# Minibinder designs against a Porphyromonas ribonuclease P protein

The target was the ribonuclease P protein component from Porphyromonas.

Target sequence: MLRHTLGKEERIYLRSELQQLFASRGSFVCYPFRVIYHQLTRQEEHLKMMVSVPKRRLKRAVDRNRIKRLTREAFRLHKEELLDHLPAEHTLLIGYIYVGEGVKGHKSVTRGVTEALTKLSKLYDEGAQVD

Starting minibinder: QDIEEIELKLEVLEDLMEDLEDEMEELAEELRSGSGDEEEAKEEFSEASEEYEFYLKMYEEFEEKKKEMQ

Structure prediction before any mutation:
């Protein structure tokens, strides 16, 4: 199986994006996630996301990887709910940080992901300045 | 900037660095065994190593901030 490479520009943007996401004041809880977000001047992608599952929450790597896969899948399938609301000149960064107790199932993960997308969509509809 | 936020950021960086460590170990095994494209694996290893160093620098900065709050 061929190994896919991340380009240097993607890694550079990822590093800068993580710093800005960490500095952001935008956060809320959509259990089982703490969600952080940050708006940038438009990049190639309209939305970018990361997911993290700290060892404190789930001790086994297989469980952490399962939550990460479920989260990315839910985001991929539902991100259109937010895309239609984003101004063309901006890119939104979203971080999903797992705060669940134990291994949550597909339904709980999907609900958390989609509730966050809905909440962000409402921020743009209300004309609030997104950080 | 409270200590709970700093601890969360440290935990996220640890998770990201663990993923990079796993990736670098996998690439090192490919290089040792001669499987796959050697030049591609070396490039991917270098990129992962640079990203790891960046996350480690952020980690150290947050650890220092945490110490200053005590």
């Amino acid at each position: 199986m061929l190994r896919h490479t991340l380009g240097k520009e993607e890694r550079i943007y990822l590093r800068s994006e993580l710093q800005q996401l960490f500095a952001s004041r935008g956060s809320f809880v959509c259990y089982p996630f703490r969600v952080i977000y940050h708006q940038l001047t438009r990049q190639e992608e309209h939305l970018k996301m990361m997911v993290s599952v700290p060892k404190r929450r789930l001790k086994r790597a297989v469980d952490r990887n399962r939550i990460k896969r479920l989260t990315r899948e839910a985001f991929r399938l539902h991100k259109e709910e937010l895309l239609d609301h984003l101004p063309a000149e901006h890119t939104l960064l979203i971080g999903y940080i797992y705060v669940g107790e134990g291994v949550k199932g597909h339904k709980s993960v999907t609900r958390g992901v989609t509730e966050a997308l809905t909440k962000l969509s409402k921020l743009y509809d209300e004309g609030a300045q997104v950080d | 900037q409270d200590i709970e936020e700093i601890e969360l950021k440290l935990e996220v960086l640890e998770d990201l660095m663990e993923d990079l460590e796993d990736e670098m170990e996998e690439l090192a095994e490919e290089l040792r065994s001669g499987s796959g494209d050697e030049e591609e694996a070396k490039e991917e290893f270098s990129e992962a190593s640079e990203e790891y160093e960046f996350y480690l620098k952020m980690y150290e900065e947050f650890e220092e901030k945490k110490k200053e709050m005590q």

All structures and binding outcomes here were predicted from models of the target–binder complex, and none was measured.

## L13→F, E18→D, L27→F and E44→L

Together, L13→F, E18→D, L27→F and E44→L lowered predicted affinity relative to the starting parent. In a shifted pose, L44 lacked the salt bridge that E44 had made with target R3, and the shorter D18 paired with target K55 but no longer R64. F13 still met target F22, while position 27 stayed off the interface. No single mutation could be held responsible.

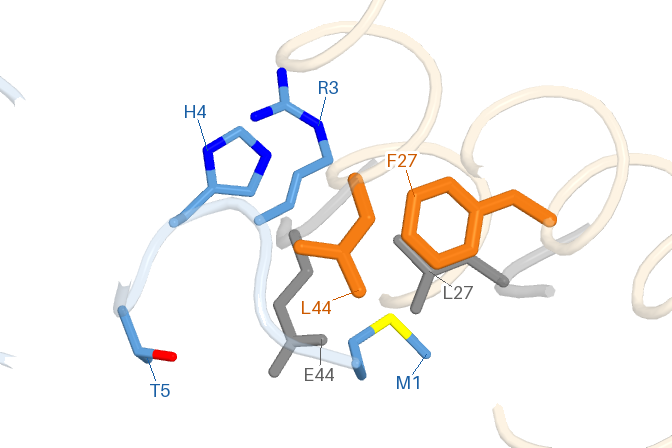
E44→L and L27→F near target M1, R3, H4 and T5, with old side chains gray, new ones orange and target residues blue. These views use one predicted model apiece and draw its polar contacts as dashes; some don't hold up in repeat predictions, and the text doesn't count them.

## E44→Q and F62→W

Predicted binding was stronger with E44→Q and F62→W, and this design became the parent. In helix 2, Q44 gave up the salt bridge to target R3, suggesting that the pair was dispensable. W62 lay against target F22, as F62 had. Its larger ring may have covered that residue better, although neither mutation was tested alone.

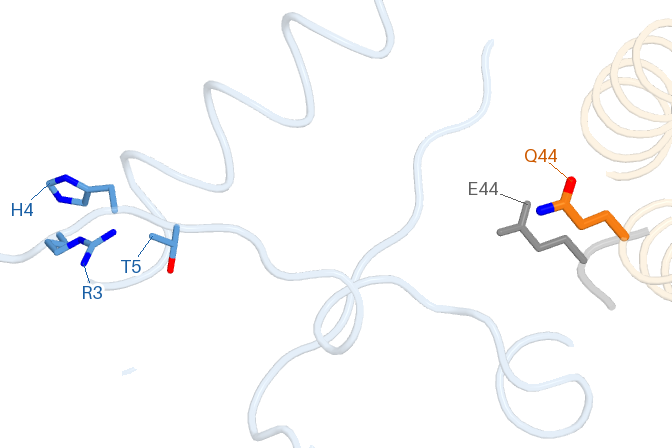
E44→Q beside target R3, H4 and T5.

## E11→I, L13→F and F54→L

The combination of E11→I, L13→F and F54→L was predicted to be strongly deleterious, and no reliable complex emerged. In the parent, E11 had paired with target R56, L13 had touched target F22, and F54 had rested on target R15 and Q19. Losing the acid facing R56 was one plausible cause.

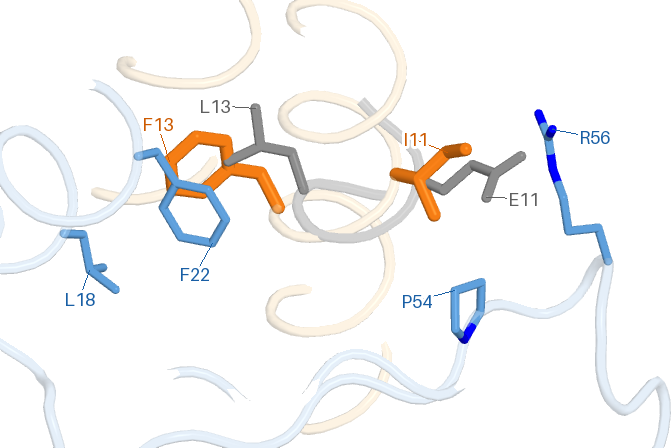
E11→I and L13→F with target L18, F22, P54 and R56.

## K9→L, D15→E, D19→W and E50→K

With K9→L, D15→E, D19→W and E50→K, predicted affinity was far lower and the binder could not be placed with confidence. The parent's D15 had hydrogen-bonded to target S52 and the V53 backbone, and both D15 and D19 had paired with target K68. Lengthening one acid and removing the other may have disrupted this network. K9, which had bonded to the target F22 backbone, was also gone.

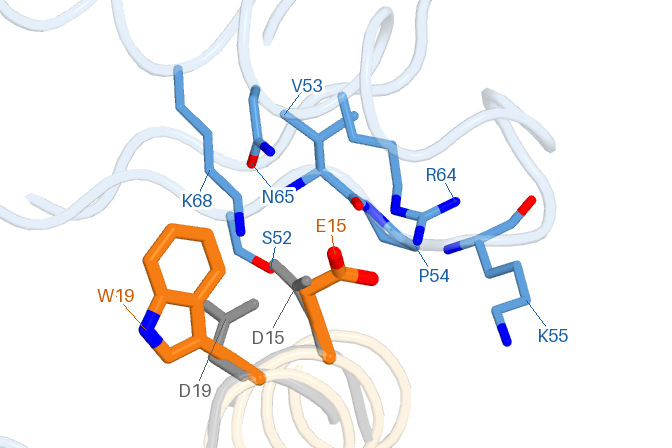
D15→E and D19→W laid onto the parent's pose, near target S52, V53, R64 and K68.

## V12→H and E50→W

The design carrying V12→H and E50→W was greatly inferior by the score. Its binding mode was unresolved. V12 in helix 1 had nestled among target F22, S52 and I97, whereas E50 had only grazed target R15. A bulky, polar histidine probably fitted poorly in the space that valine had occupied.

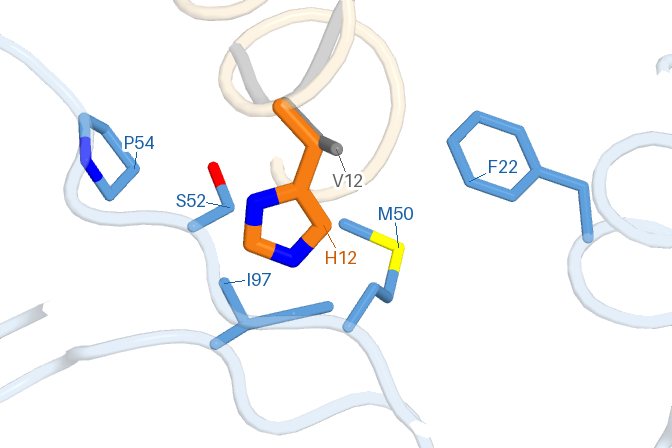
V12→H superimposed on the parent's pose, among target F22, M50, S52 and I97.

## E5→R and E11→I

Predicted binding was much weaker after E5→R and E11→I. Both mutations removed helix 1 salt bridges, to target R34 and R56 respectively. R5 instead bonded to the target S24 backbone, and I11 kept only nonpolar contact with target P54 and R56. The pose shifted, and W62 left target F22. This basic surface appeared to favor acidic partners.

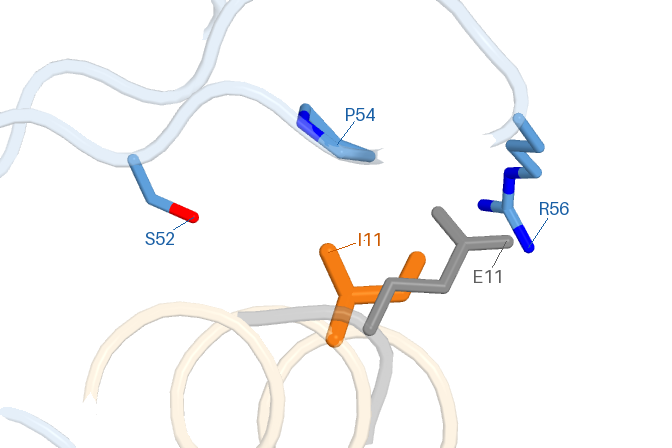
E11→I beside target S52, P54 and R56.

## K9→Y, V12→A, E18→D and E61→D

K9→Y, V12→A, E18→D and E61→D were jointly predicted to be beneficial, and all were carried forward. Y9 gave up the lysine's hydrogen bond to the target F22 backbone but spread across target F22, I36 and I97. A12 retained target I97 and formed a backbone hydrogen bond with target S52. D18 kept only the target K55 pairing, D15 gained one with target R64, and D61 made no lasting contact. A broad ring near a small residue may have seated helix 1 more closely.

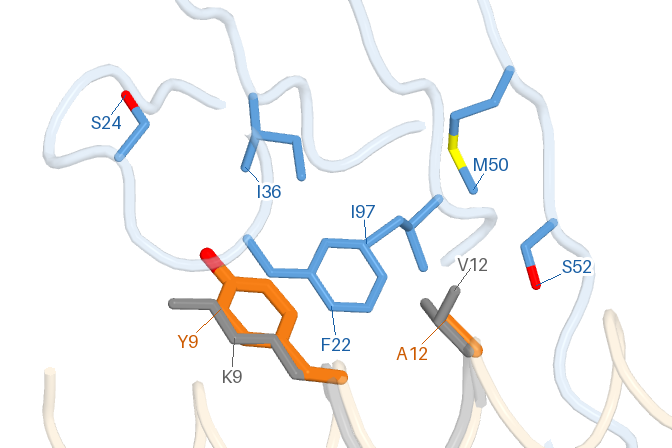
V12→A and K9→Y against target F22, I36, S52 and I97.

## L8→V, F54→E and M58→S

Predicted affinity was much lower for L8→V, F54→E and M58→S. L8 had spanned target R34, I97 and V99, but V8 reached only I97. Likewise, S58 retained target L18 while losing the methionine's contacts with Q19 and F22. E54 moved toward target Y13, L14 and the R15 backbone. These new contacts apparently did not offset the hydrophobic surface lost from both helices.

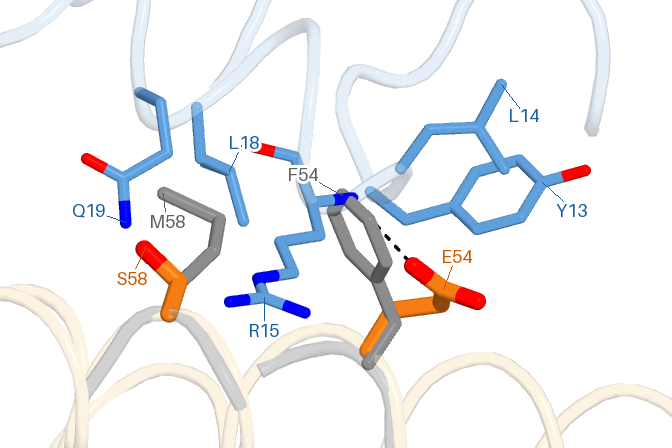
F54→E and M58→S near target Y13, L14, R15, L18 and Q19, with the parent laid onto the new pose.

## E11→F and F54→S

The pair E11→F and F54→S was inferior to the parent by the score. F11 lay against target P54 and R56 but could not form the glutamate's salt bridge, and S54 kept target R15 while losing Q19. As with isoleucine at position 11, nonpolar contact seemed a poor substitute for charge, although the serine may have contributed.

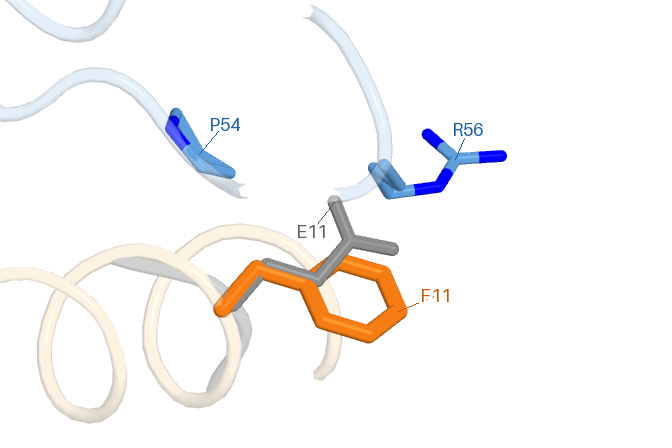
E11→F beside target P54 and R56.

## L8→A, L16→I and Y55→K

Introducing L8→A, L16→I and Y55→K made predicted binding far weaker. The binder shifted, with A8 losing target R34 and V99 and bonding through its backbone to S52. I16 met target L18 instead of M50, and K55 kept target L18 while bonding to the Y13 backbone. Y9 lost target I36 and I97. Shortening L8 again coincided with poorer coverage of the target's strands.

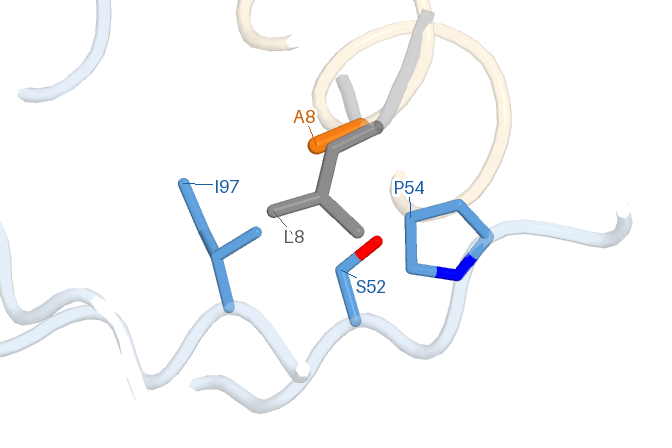
L8→A near target S52, P54 and I97, with the parent superimposed on the new pose.

## E26→R and F54→V

E26→R with F54→V was predicted to be neutral, and the parent was retained. Neither residue at position 26 engaged the target steadily. V54 preserved the contact with target R15 but not Q19, suggesting that an aromatic ring was not essential at this helix 2 position.

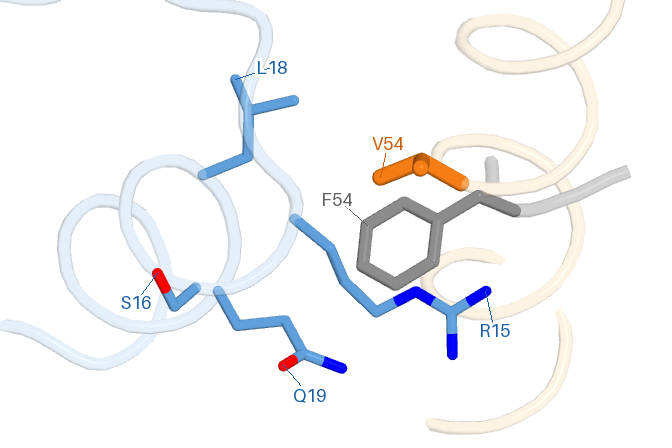
F54→V near target R15, S16, L18 and Q19.

## E11→S, A12→T, D15→H and W62→F

The mutations E11→S, A12→T, D15→H and W62→F were predicted to be highly deleterious. No dependable pose was obtained. The design lacked the acids that had paired with target R56, R64 and K68, which probably mattered most. It also enlarged the residue beside target S52 and shrank the ring facing target F22.

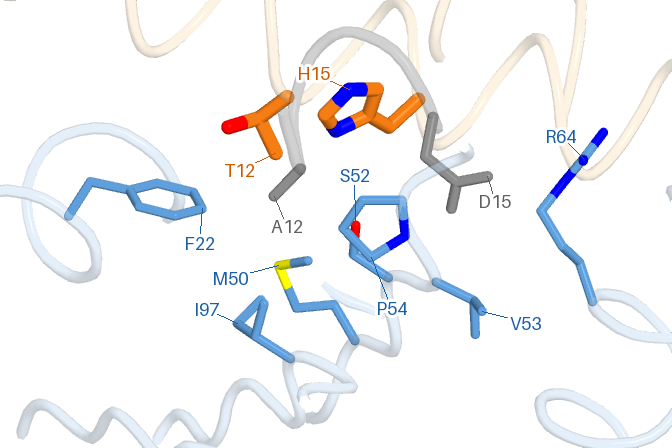
D15→H and A12→T with target F22, S52, V53, R64 and I97.

## D15→F, D18→P, E50→L and F54→H

Predicted affinity fell sharply with D15→F, D18→P, E50→L and F54→H, and the binder's position became uncertain. The parent's D15, D18 and E50 had formed salt bridges with target R64 and K68, K55, and R15, respectively. None of their replacements carried a charge, and proline may also have distorted helix 1.

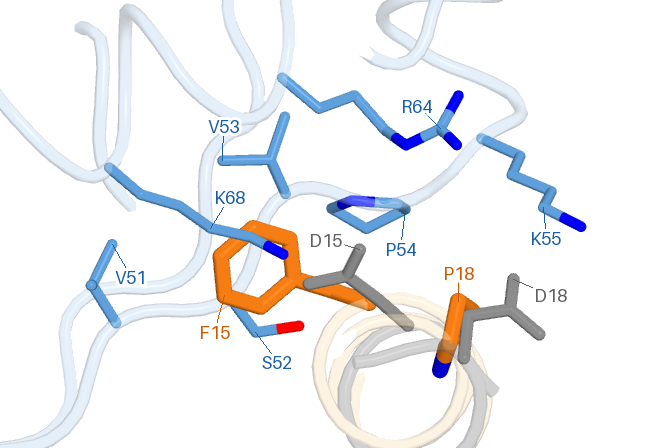
D15→F and D18→P laid onto the parent's pose, near target S52, V53, K55, R64 and K68.

## E51→Q and F54→I

Predicted binding was essentially unchanged by E51→Q and F54→I, so neither was kept. E51 had only brushed target R15, whereas Q51 lay against target Y13 and hydrogen-bonded to its backbone. I54, like valine, retained target R15 and lost Q19. Branched hydrophobic residues therefore seemed tolerable at position 54.

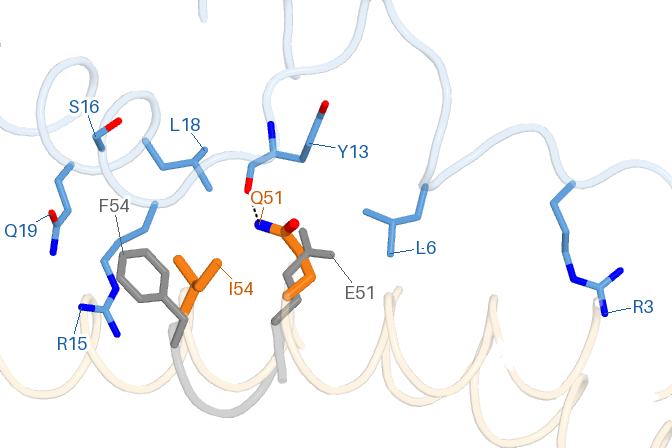
F54→I and E51→Q near target Y13, R15, L18 and Q19.

## L13→F, L16→M and E23→D

Combining L13→F, L16→M and E23→D gave higher predicted affinity and a new parent. F13 maintained the contact with target F22, M16 reached target S52 as well as M50, and D23 touched target L2, where E23 had had no steady partner. The flexible methionine may have fitted the strand surface better. L13→F had also appeared in less favorable designs, and its own effect remained unknown.

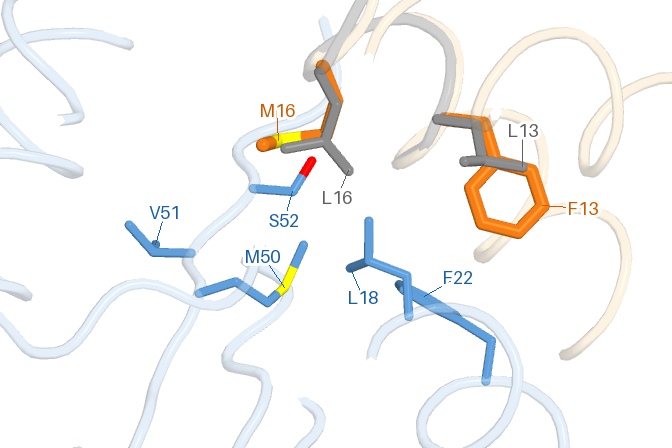
L16→M and L13→F against target L18, F22, M50 and S52.

## E11→R and F13→G

By the score, E11→R with F13→G was far inferior, and it yielded no credible pose. Arginine put a positive charge where glutamate had paired with target R56, probably causing repulsion. Glycine removed the side chain facing target F22 and may have destabilized helix 1.

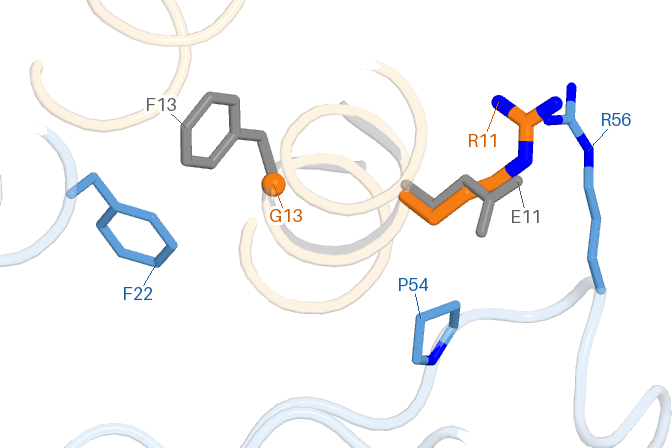
E11→R and F13→G overlaid on the parent's pose, near target F22, P54 and R56.

## Y9→Q and E26→Y

Y9→Q and E26→Y resulted in weaker predicted binding. Q9 still touched target F22 but lost the tyrosine's contacts with I36 and I97. Y26 settled against target M1 and L2, at a terminus that E26 had scarcely reached. Contact there apparently did not compensate for uncovering the hydrophobic strand residues.

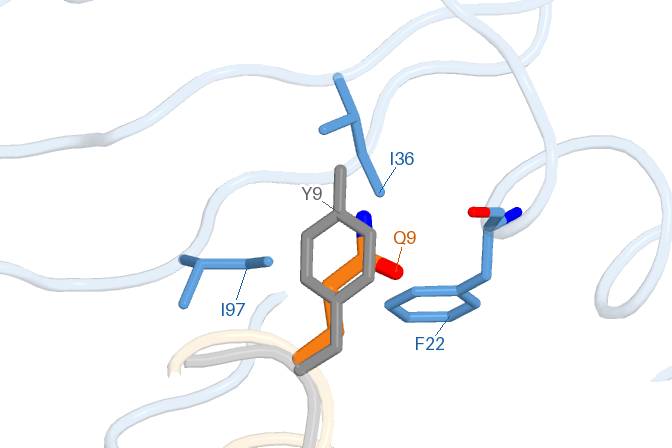
Y9→Q with target F22, I36 and I97.

## D15→S and Y55→F

Predicted affinity was far lower with D15→S and Y55→F. S15 kept the hydrogen bond to the target V53 backbone but lost the bond to S52 and the salt bridges with R64 and K68. F55 still lay against target L18, as Y55 had, so the missing carboxylate was the likelier cause.

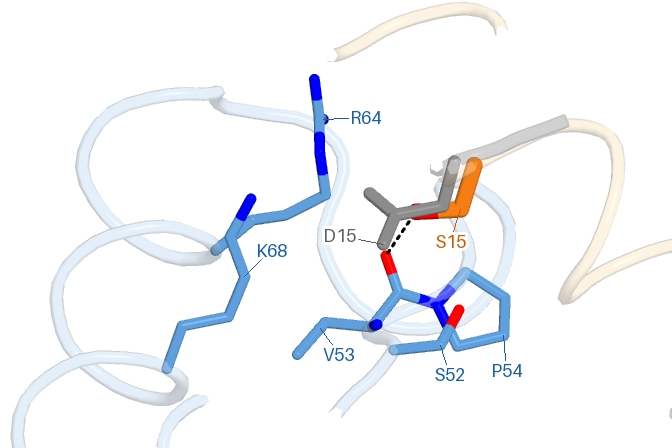
D15→S near target S52, V53, R64 and K68.

## Final design and target preferences

The best design arose from L13→F, L16→M and E23→D, and also carried K9→Y, V12→A, E18→D, E44→Q, E61→D and F62→W. Its interface was modeled with confidence, and its predicted binding was far stronger than that of the starting design.

Final minibinder: QDIEEIELYLEAFEDMMDDLEDDMEELAEELRSGSGDEEEAKEQFSEASEEYEFYLKMYEDWEEKKKEMQ

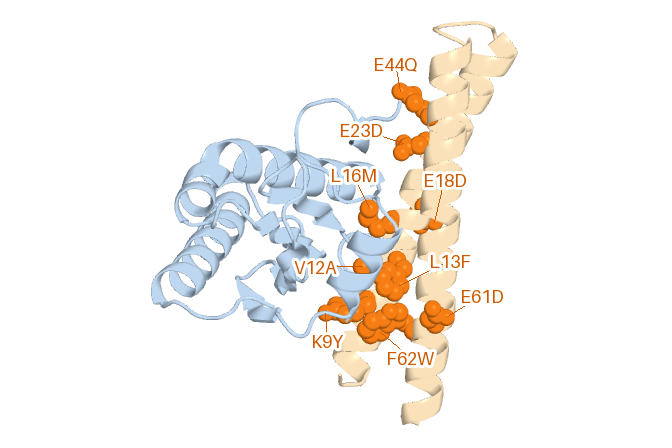
The whole final complex, with the target pale blue, the binder pale orange and side chains that differ from the start as orange spheres.

Because mutations were always combined, preferences at individual positions were inferred. The predictions favored an acidic helix 1, with D15 engaging target S52, V53, R64 and K68, and E11 paired with target R56. Every design that replaced either was inferior by the score, even one with glutamate at position 15. Binder E5, D18 and D19 added salt bridges to target R34, K55 and K68.

The predictions also favored hydrophobic coverage of target F22, I36, M50, I97 and V99, supplied by leucine at binder position 8, aromatic rings at 9 and 13, a small residue at 12 and methionine at 16. On helix 2, Y55, M58 and W62 covered target L18 and F22, while position 54 accepted phenylalanine, valine or isoleucine and the acid at 44 appeared dispensable. The changes to avoid, by these predictions, were neutralizing or reversing the acids at 5, 11, 15 and 19, shortening L8 or M58, removing the ring at 9, adding bulk at 12, and placing proline or glycine in helix 1.